Substitutions in a minibinder against a DUF7662 domain-containing protein

The target was a DUF7662 domain-containing protein from Hyphomicrobiales.

Target sequence: MEAIMSKYDPLRHHLNRLKVKRWRASFDDVERILGTRLPASAYKYPAWWANEKTPTSHVQKLAWTPIGWRTEELDLAGKQVTFAKHR

Starting binder sequence: SEEEYSEEMREFIRQLVKNPHFQKKVREVLENGTAIAEDEDEREMIEMIKQPNFQKLLREIMAEQ

The two are predicted to dock like this:
């Protein structure tokens, strides 16, 4: 199957390789994994990080929700988010 | 018919209407017909704000306040 490529694929690969079920990630950590800056919306809108479709979330959640991970405990001011494996 | 948005989406929009960045984009669209987007995700949000069904939802949510 020819994969639909996403700029967030490196984050999905990182999560698949983790040996732990919870990871408190800084936005800087995520950017290092992605090899690029997060878009401005990731710093402006909590809904950007949602596990569901929102006005600012459409492709990024495909990096984590299909492989059983979810975002939790978002802290925009502290620029951190927890990724947790739920299945 | 006019309920095009899930309850999950409505809840996210209730939080968005309190967000200063979102408020600014809504104002820009209402005043200028569009707004400047800083990224692709914001551009898609701005296109949604232009839609009559989304503006109707905004009015409904504001009326709940």
């Amino acid at each position: 199957m020819e994969a639909i490529m996403s700029k967030y694929d490196p984050l999905r690969h990182h999560l698949n390789r983790l040996k732990v079920k919870r990871w408190r990630a800084s936005f800087d950590d995520v950017e290092r994994i992605l090899g690029t800056r997060l878009p401005a919306s990731a710093y402006k809108y909590p809904a950007w990080w949602a596990n569901e479709k929102t006005p600012t979330s459409h492709v990024q959640k495909l990096a984590w929700t299909p492989i059983g991970w979810r975002t939790e405990e978002l802290d925009l001011a502290g620029k951190q988010v927890t990724f947790a494996k739920h299945r | 018919s006019e309920e095009e948005y899930s309850e999950e989406m409505r809840e996210f929009i209730r939080q968005l209407v309190k967000n200063p960045h979102f408020q600014k984009k809504v104002r820009e669209v209402l005043e200028n017909g569009t707004a400047i987007a800083e990224d692709e995700d914001e551009r898609e949000m701005i296109e949604m704000i232009k839609q009559p069904n989304f503006q109707k939802l905004l009015r409904e949510i504001m009326a709940e306040q």

All structures and changes in binding described here were predicted by a model, and none was measured in the laboratory.

The first variant carried E38->F, in a binder loop where the glutamate lay against target A40 and formed a salt bridge with target K44. By the model, it was far less likely to bind than the starting design, which remained the parent sequence. F38 only grazed K44. A phenyl ring cannot replace the charge pairing with lysine, which probably explains the loss.

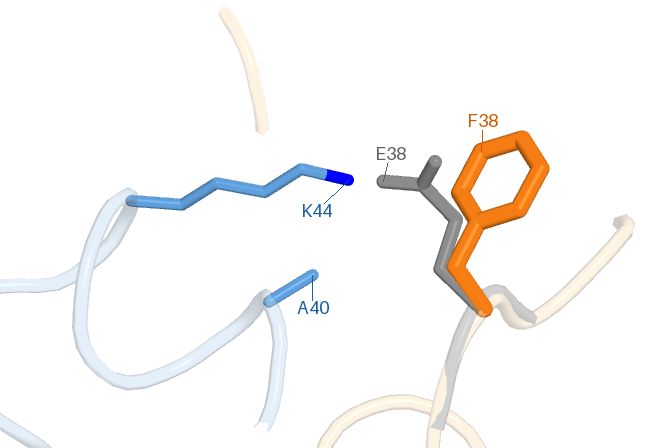
E38->F near target A40 and K44, with the old side chain in gray, the new one in orange and target residues in blue. Here and below, any dashes link polar atoms that lie close in one sampled model; the text counts only contacts that most of the models share.

E38->Y was next combined with D39->Y. Beside E38 and its salt bridge, binder D39 touched target P39 and S41, hydrogen bonding to S41 and to the backbone of target A40 and S41. Predicted binding became far less likely, and the model could not place the binder with confidence. Aspartate suits the exposed backbone amides at the start of a helix, so the tyrosines may have removed a helix cap as well as the salt bridge.

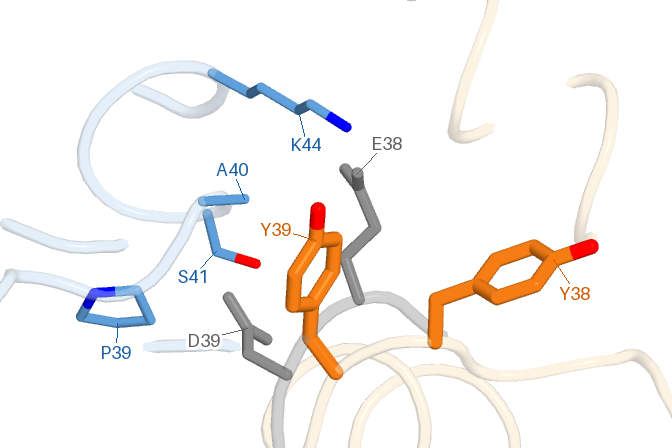
D39->Y and E38->Y with target P39, A40, S41 and K44.

I13->A shortened a residue in binder helix 1 that only brushed target P55. The model rated this variant far less likely to bind and gave it no reliable placement. So faint a contact does not explain the loss; the isoleucine may have supported the binder's own fold.

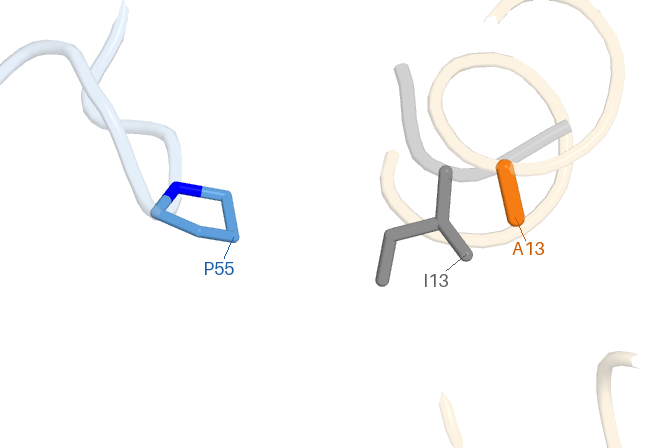
I13->A beside target P55.

Another variant paired F12->Y in helix 1 with E42->Y in helix 3. F12 had rested on target A47, A50 and T54, while E42 formed a salt bridge with target K44 and a hydrogen bond with target Y45. The pair made binding far less likely in the model. The binder shifted, bringing Y12 against target P55, L62, T65 and P66 and Y42 against target S57. Binder E38 lost its partners, and binder H21 left target Y45. Removing the acid at 42 was a plausible cause, though neither substitution was isolated here.

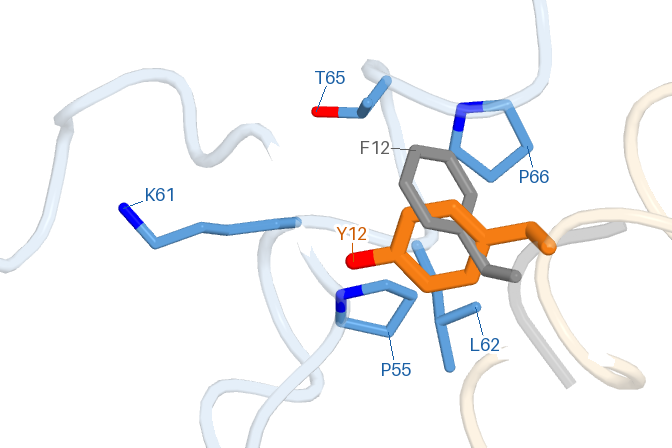
F12->Y with target P55, K61, L62, T65 and P66, the old binder overlaid on the new pose.

L16->V came together with E38->Q. L16, in helix 1, had touched target Y45 and P55, and E38 had paired with target K44. This variant was computed to be far less likely to bind, and its position on the target was uncertain. Glutamine lacks glutamate's charge, while valine is shorter than leucine and less suited to a helix, so either could have hurt.

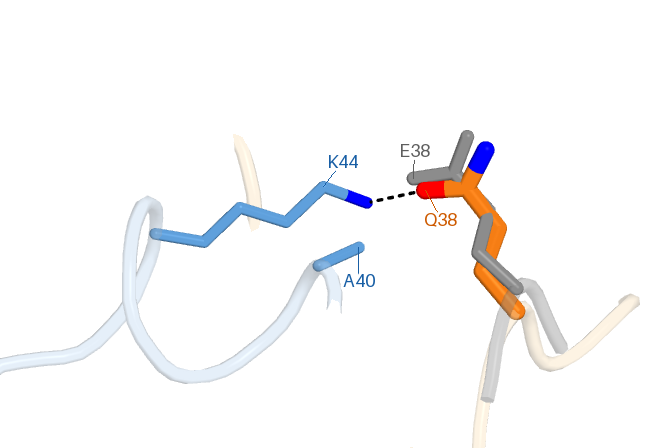
E38->Q with target A40 and K44.

The same leucine was changed by L16->I, alongside M45->A in helix 3, where the methionine lay across target Y45, P55 and T56. The modelled chance of binding fell steeply, and no dependable complex emerged. Alanine probably left a hollow in the nonpolar contact, although the differently branched isoleucine may also have fitted poorly.

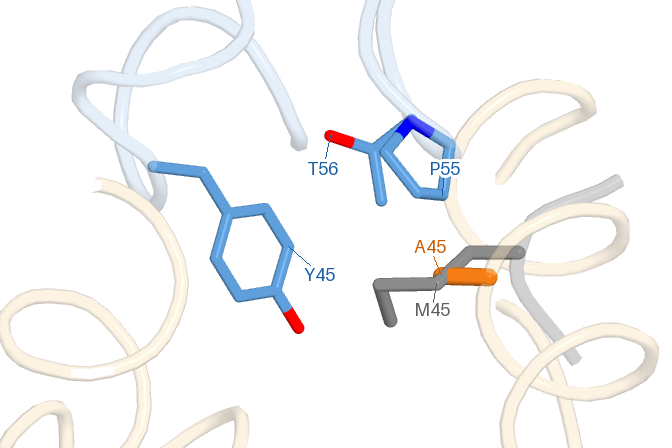
M45->A with target Y45, P55 and T56.

F22->E and D39->N altered a helix 2 residue that scarcely reached target Y45 and the loop aspartate that bonded to target A40 and S41. The model found binding far less likely and settled on no convincing arrangement. A charge at 22 might have disturbed the binder's core, and neutral asparagine might have capped the target helix less well.

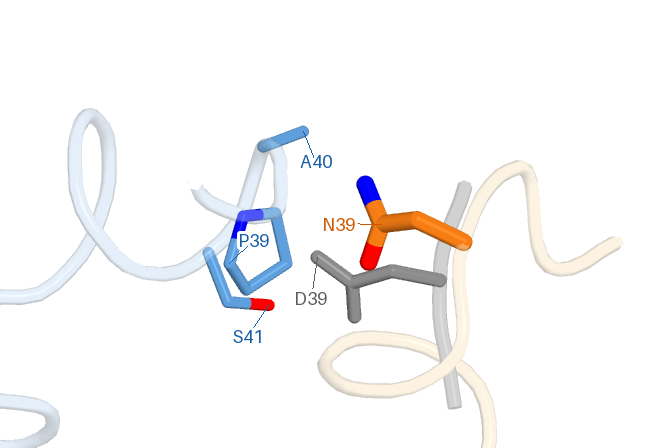
D39->N with target P39, A40 and S41, the variant overlaid on the parent's pose.

K25->L replaced a helix 2 lysine in marginal contact with target Y45. This variant was more likely to bind, by the model, and became the parent sequence. L25 still hardly reached Y45, but contacts moved elsewhere. Binder F12 gained target P55 and lost target A50, binder D41 gained target S41, and binder M9 and L16 lost target T54 and P55, respectively. These exchanges do not clearly explain the gain; leucine perhaps steadied the packing of the binder's helices.

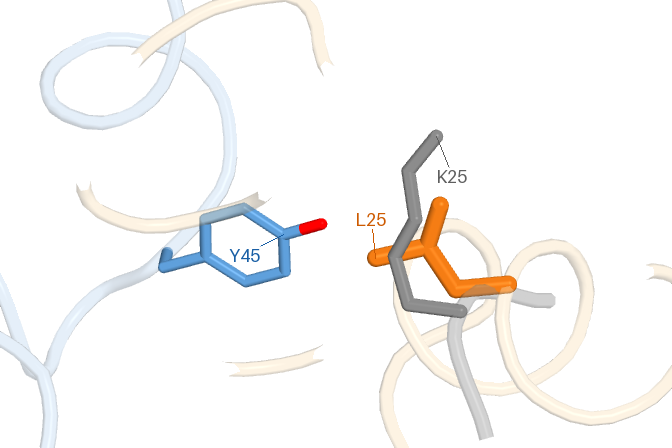
K25->L beside target Y45.

On this new parent, E44->Y changed a helix 3 glutamate that only skimmed target P55 and T56. The prediction made it less likely to bind, so it was not kept. Y44 settled against P55, and binder D41 gained a hydrogen bond to target W48. The added contacts leave the decline unexplained.

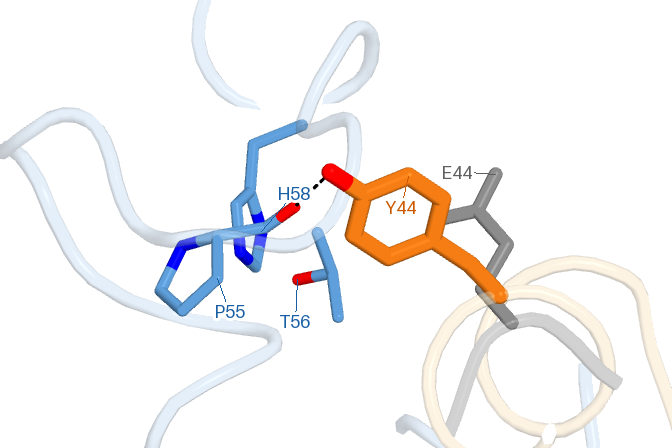
E44->Y with target P55, T56 and H58.

N19->D and H21->D placed acids in a binder loop and in helix 2. N19 had hydrogen bonded to the backbone of target K44 and touched target Y45, while H21 leaned on both. Binding was far less likely according to the model, which produced no trustworthy placement. Aspartate's side chain cannot donate a hydrogen bond as asparagine's can, and it lacks histidine's ring. Either loss may have outweighed any attraction to the lysine.

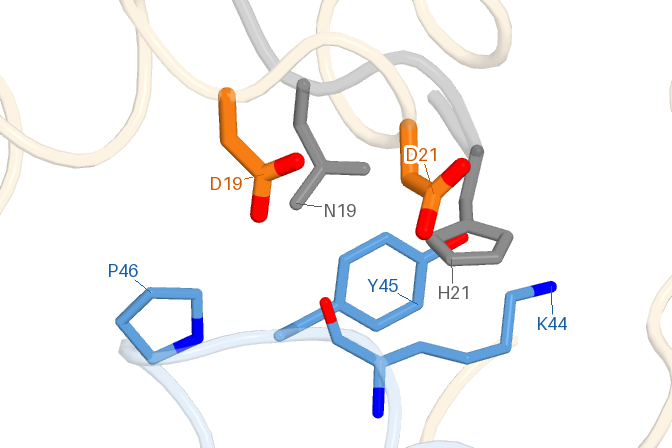
N19->D and H21->D with target K44, Y45 and P46.

D41->F enlarged a helix 3 residue that rested against target S41. The variant was about as likely to bind as the parent sequence, by the model, and was not carried forward. F41 kept S41 and reached target Y45, A47 and W48, but binder L16 lost Y45. The gains and the loss may have cancelled.

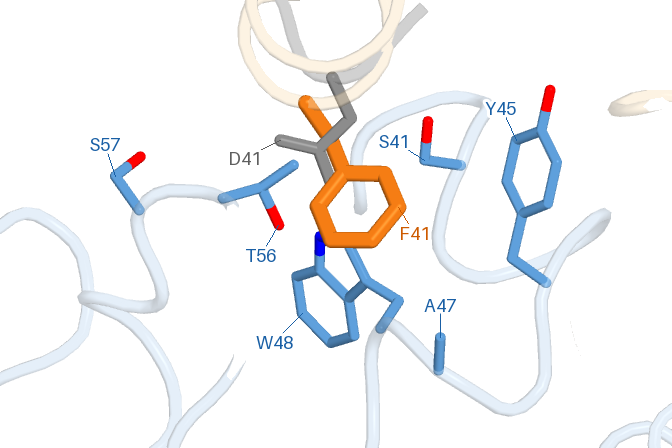
D41->F with target S41, Y45, A47, W48, T56 and S57.

F12->Y was then made alone, at a ring that now contacted target A47, T54 and P55. The predicted likelihood of binding was essentially unchanged, and the parent sequence stayed. Y12 retained only P55, so the position appeared to tolerate some change. This pointed to E42->Y, or the combination, as the trouble in the earlier pair, although that variant also lacked L25.

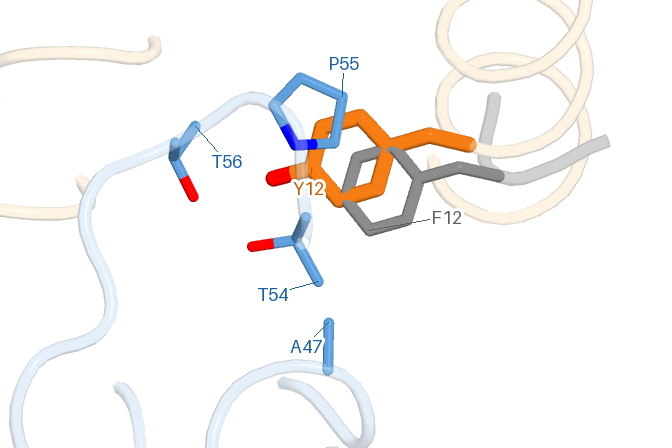
F12->Y with target A47, T54, P55 and T56.

F22->Y was combined with D41->P, at residues that respectively grazed target Y45 and touched target S41. Together they left the binder far less likely to bind in the model. Both new residues kept those contacts, so the interface offered no explanation. Proline may have distorted helix 3, or the tyrosine hydroxyl may have fitted badly within the binder.

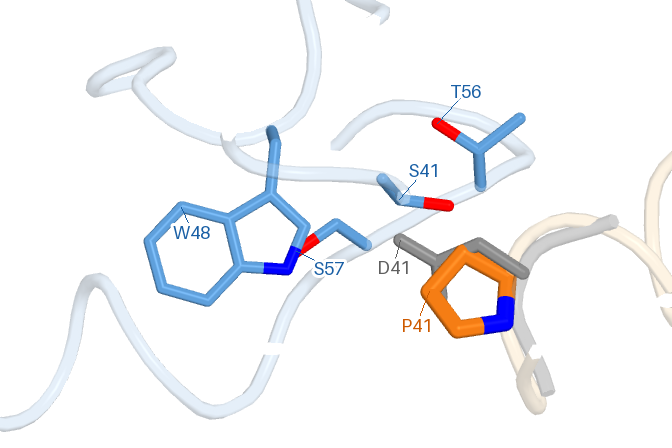
D41->P with target S41, W48, T56 and S57.

F22->H changed only the helix 2 phenylalanine at the fringe of target Y45. The model judged this variant far less likely to bind. The binder moved, with H22 meeting target T56, binder L16 and N19 leaving target Y45, and binder E38 leaving target A40. Since F22 had hardly touched the target, its nonpolar ring probably helped hold the binding surface in shape.

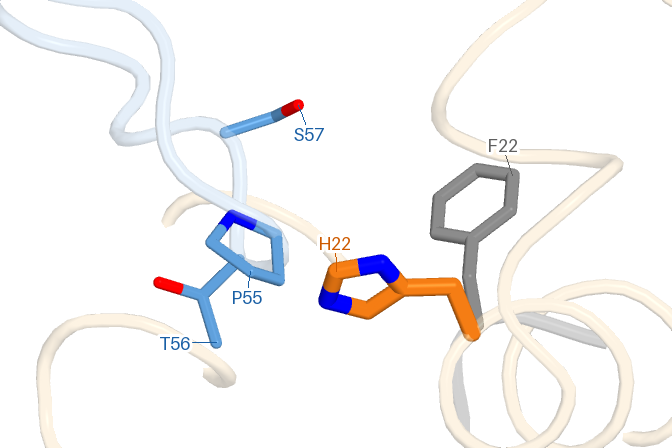
F22->H with target P55, T56 and S57, the old binder overlaid on the new pose.

F22->Y was also paired with D39->S, which replaced the aspartate bonded to target A40 and S41. The computed prospect of binding dropped sharply. The binder sat differently, with Y22 just reaching target T56 instead of Y45, and S39 making no consistent contact. Loss of the helix cap was a reasonable explanation, but the more polar ring at 22 could have contributed.

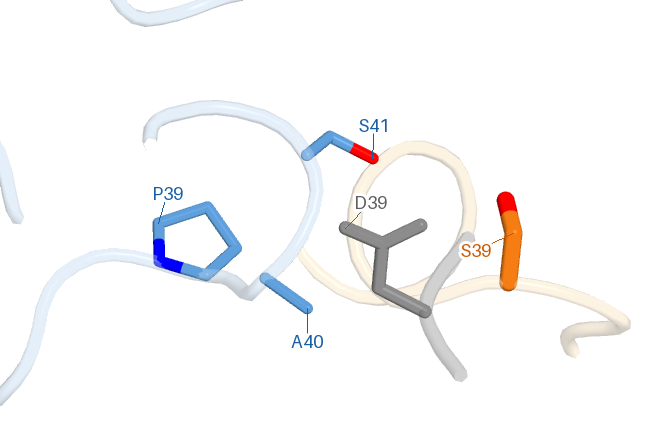
D39->S with target P39, A40 and S41.

H21->F was introduced with E44->Y. Binder H21 had lain against target K44 and Y45, and binder E44 had lightly touched target P55 and T56. By the model, this variant was more likely to bind, and both substitutions were kept. F21 held the histidine's partners, while Y44 packed against P55 and T56. Because E44->Y alone had been unfavorable on the same parent, the gain probably came from F21, by itself or together with Y44. A phenyl ring may better suit the target's tyrosine ring and the hydrocarbon stem of its lysine.

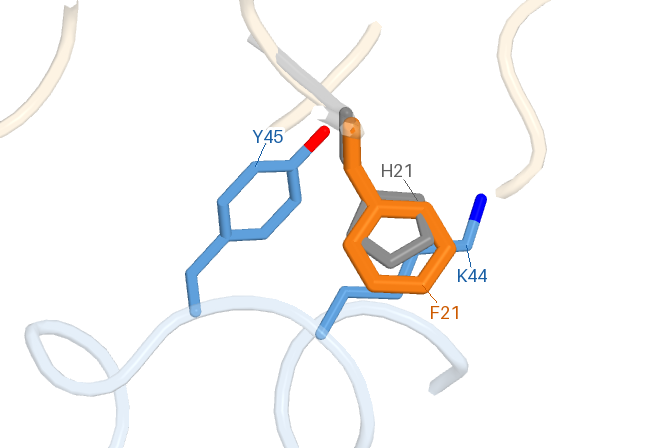
H21->F with target K44 and Y45.

The best design therefore carried H21->F, K25->L and E44->Y. It was predicted to be far more likely to bind than the start, with a confidently modelled interface.

Final binder sequence: SEEEYSEEMREFIRQLVKNPFFQKLVREVLENGTAIAEDEDERYMIEMIKQPNFQKLLREIMAEQ

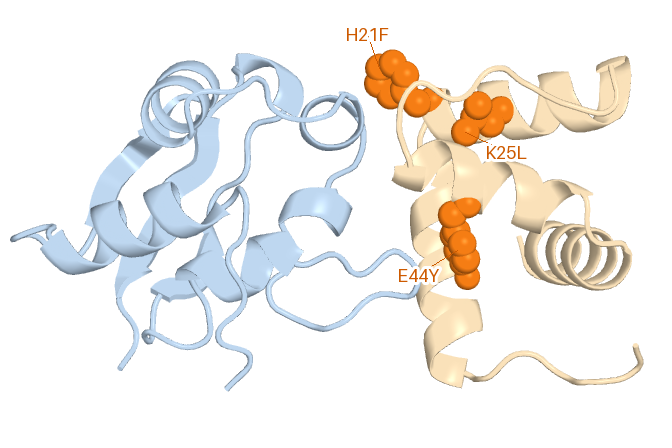
The final complex, with the target in pale blue, the binder in pale orange and side chains that differ from the start as orange spheres.

The predictions favor a binder that meets target A40, S41 and K44 with well-placed acids: glutamates at 38 and 42 to pair with the lysine, and aspartate at 39 to cap the helix. Of these, only E38 was tested alone. Around target Y45 and T54 to T56, they favor nonpolar or aromatic side chains, supplied by binder M9, F12, L16, F21 and M45, with binder N19 bonding to the backbone of target K44. Just behind the interface, they favor the hydrophobic F22 and L25 and retaining I13.

Tyrosine at binder position 12 and phenylalanine at 41 were tolerated without benefit, and tyrosine at 44 was favored only alongside F21. The predictions argue against removing the acids at 38, 39 and 42, trimming I13 or making position 22 more polar. On the weaker evidence of paired substitutions, they also discourage acids at 19 and 21, beta-branched residues at 16, proline at 41 and alanine at 45.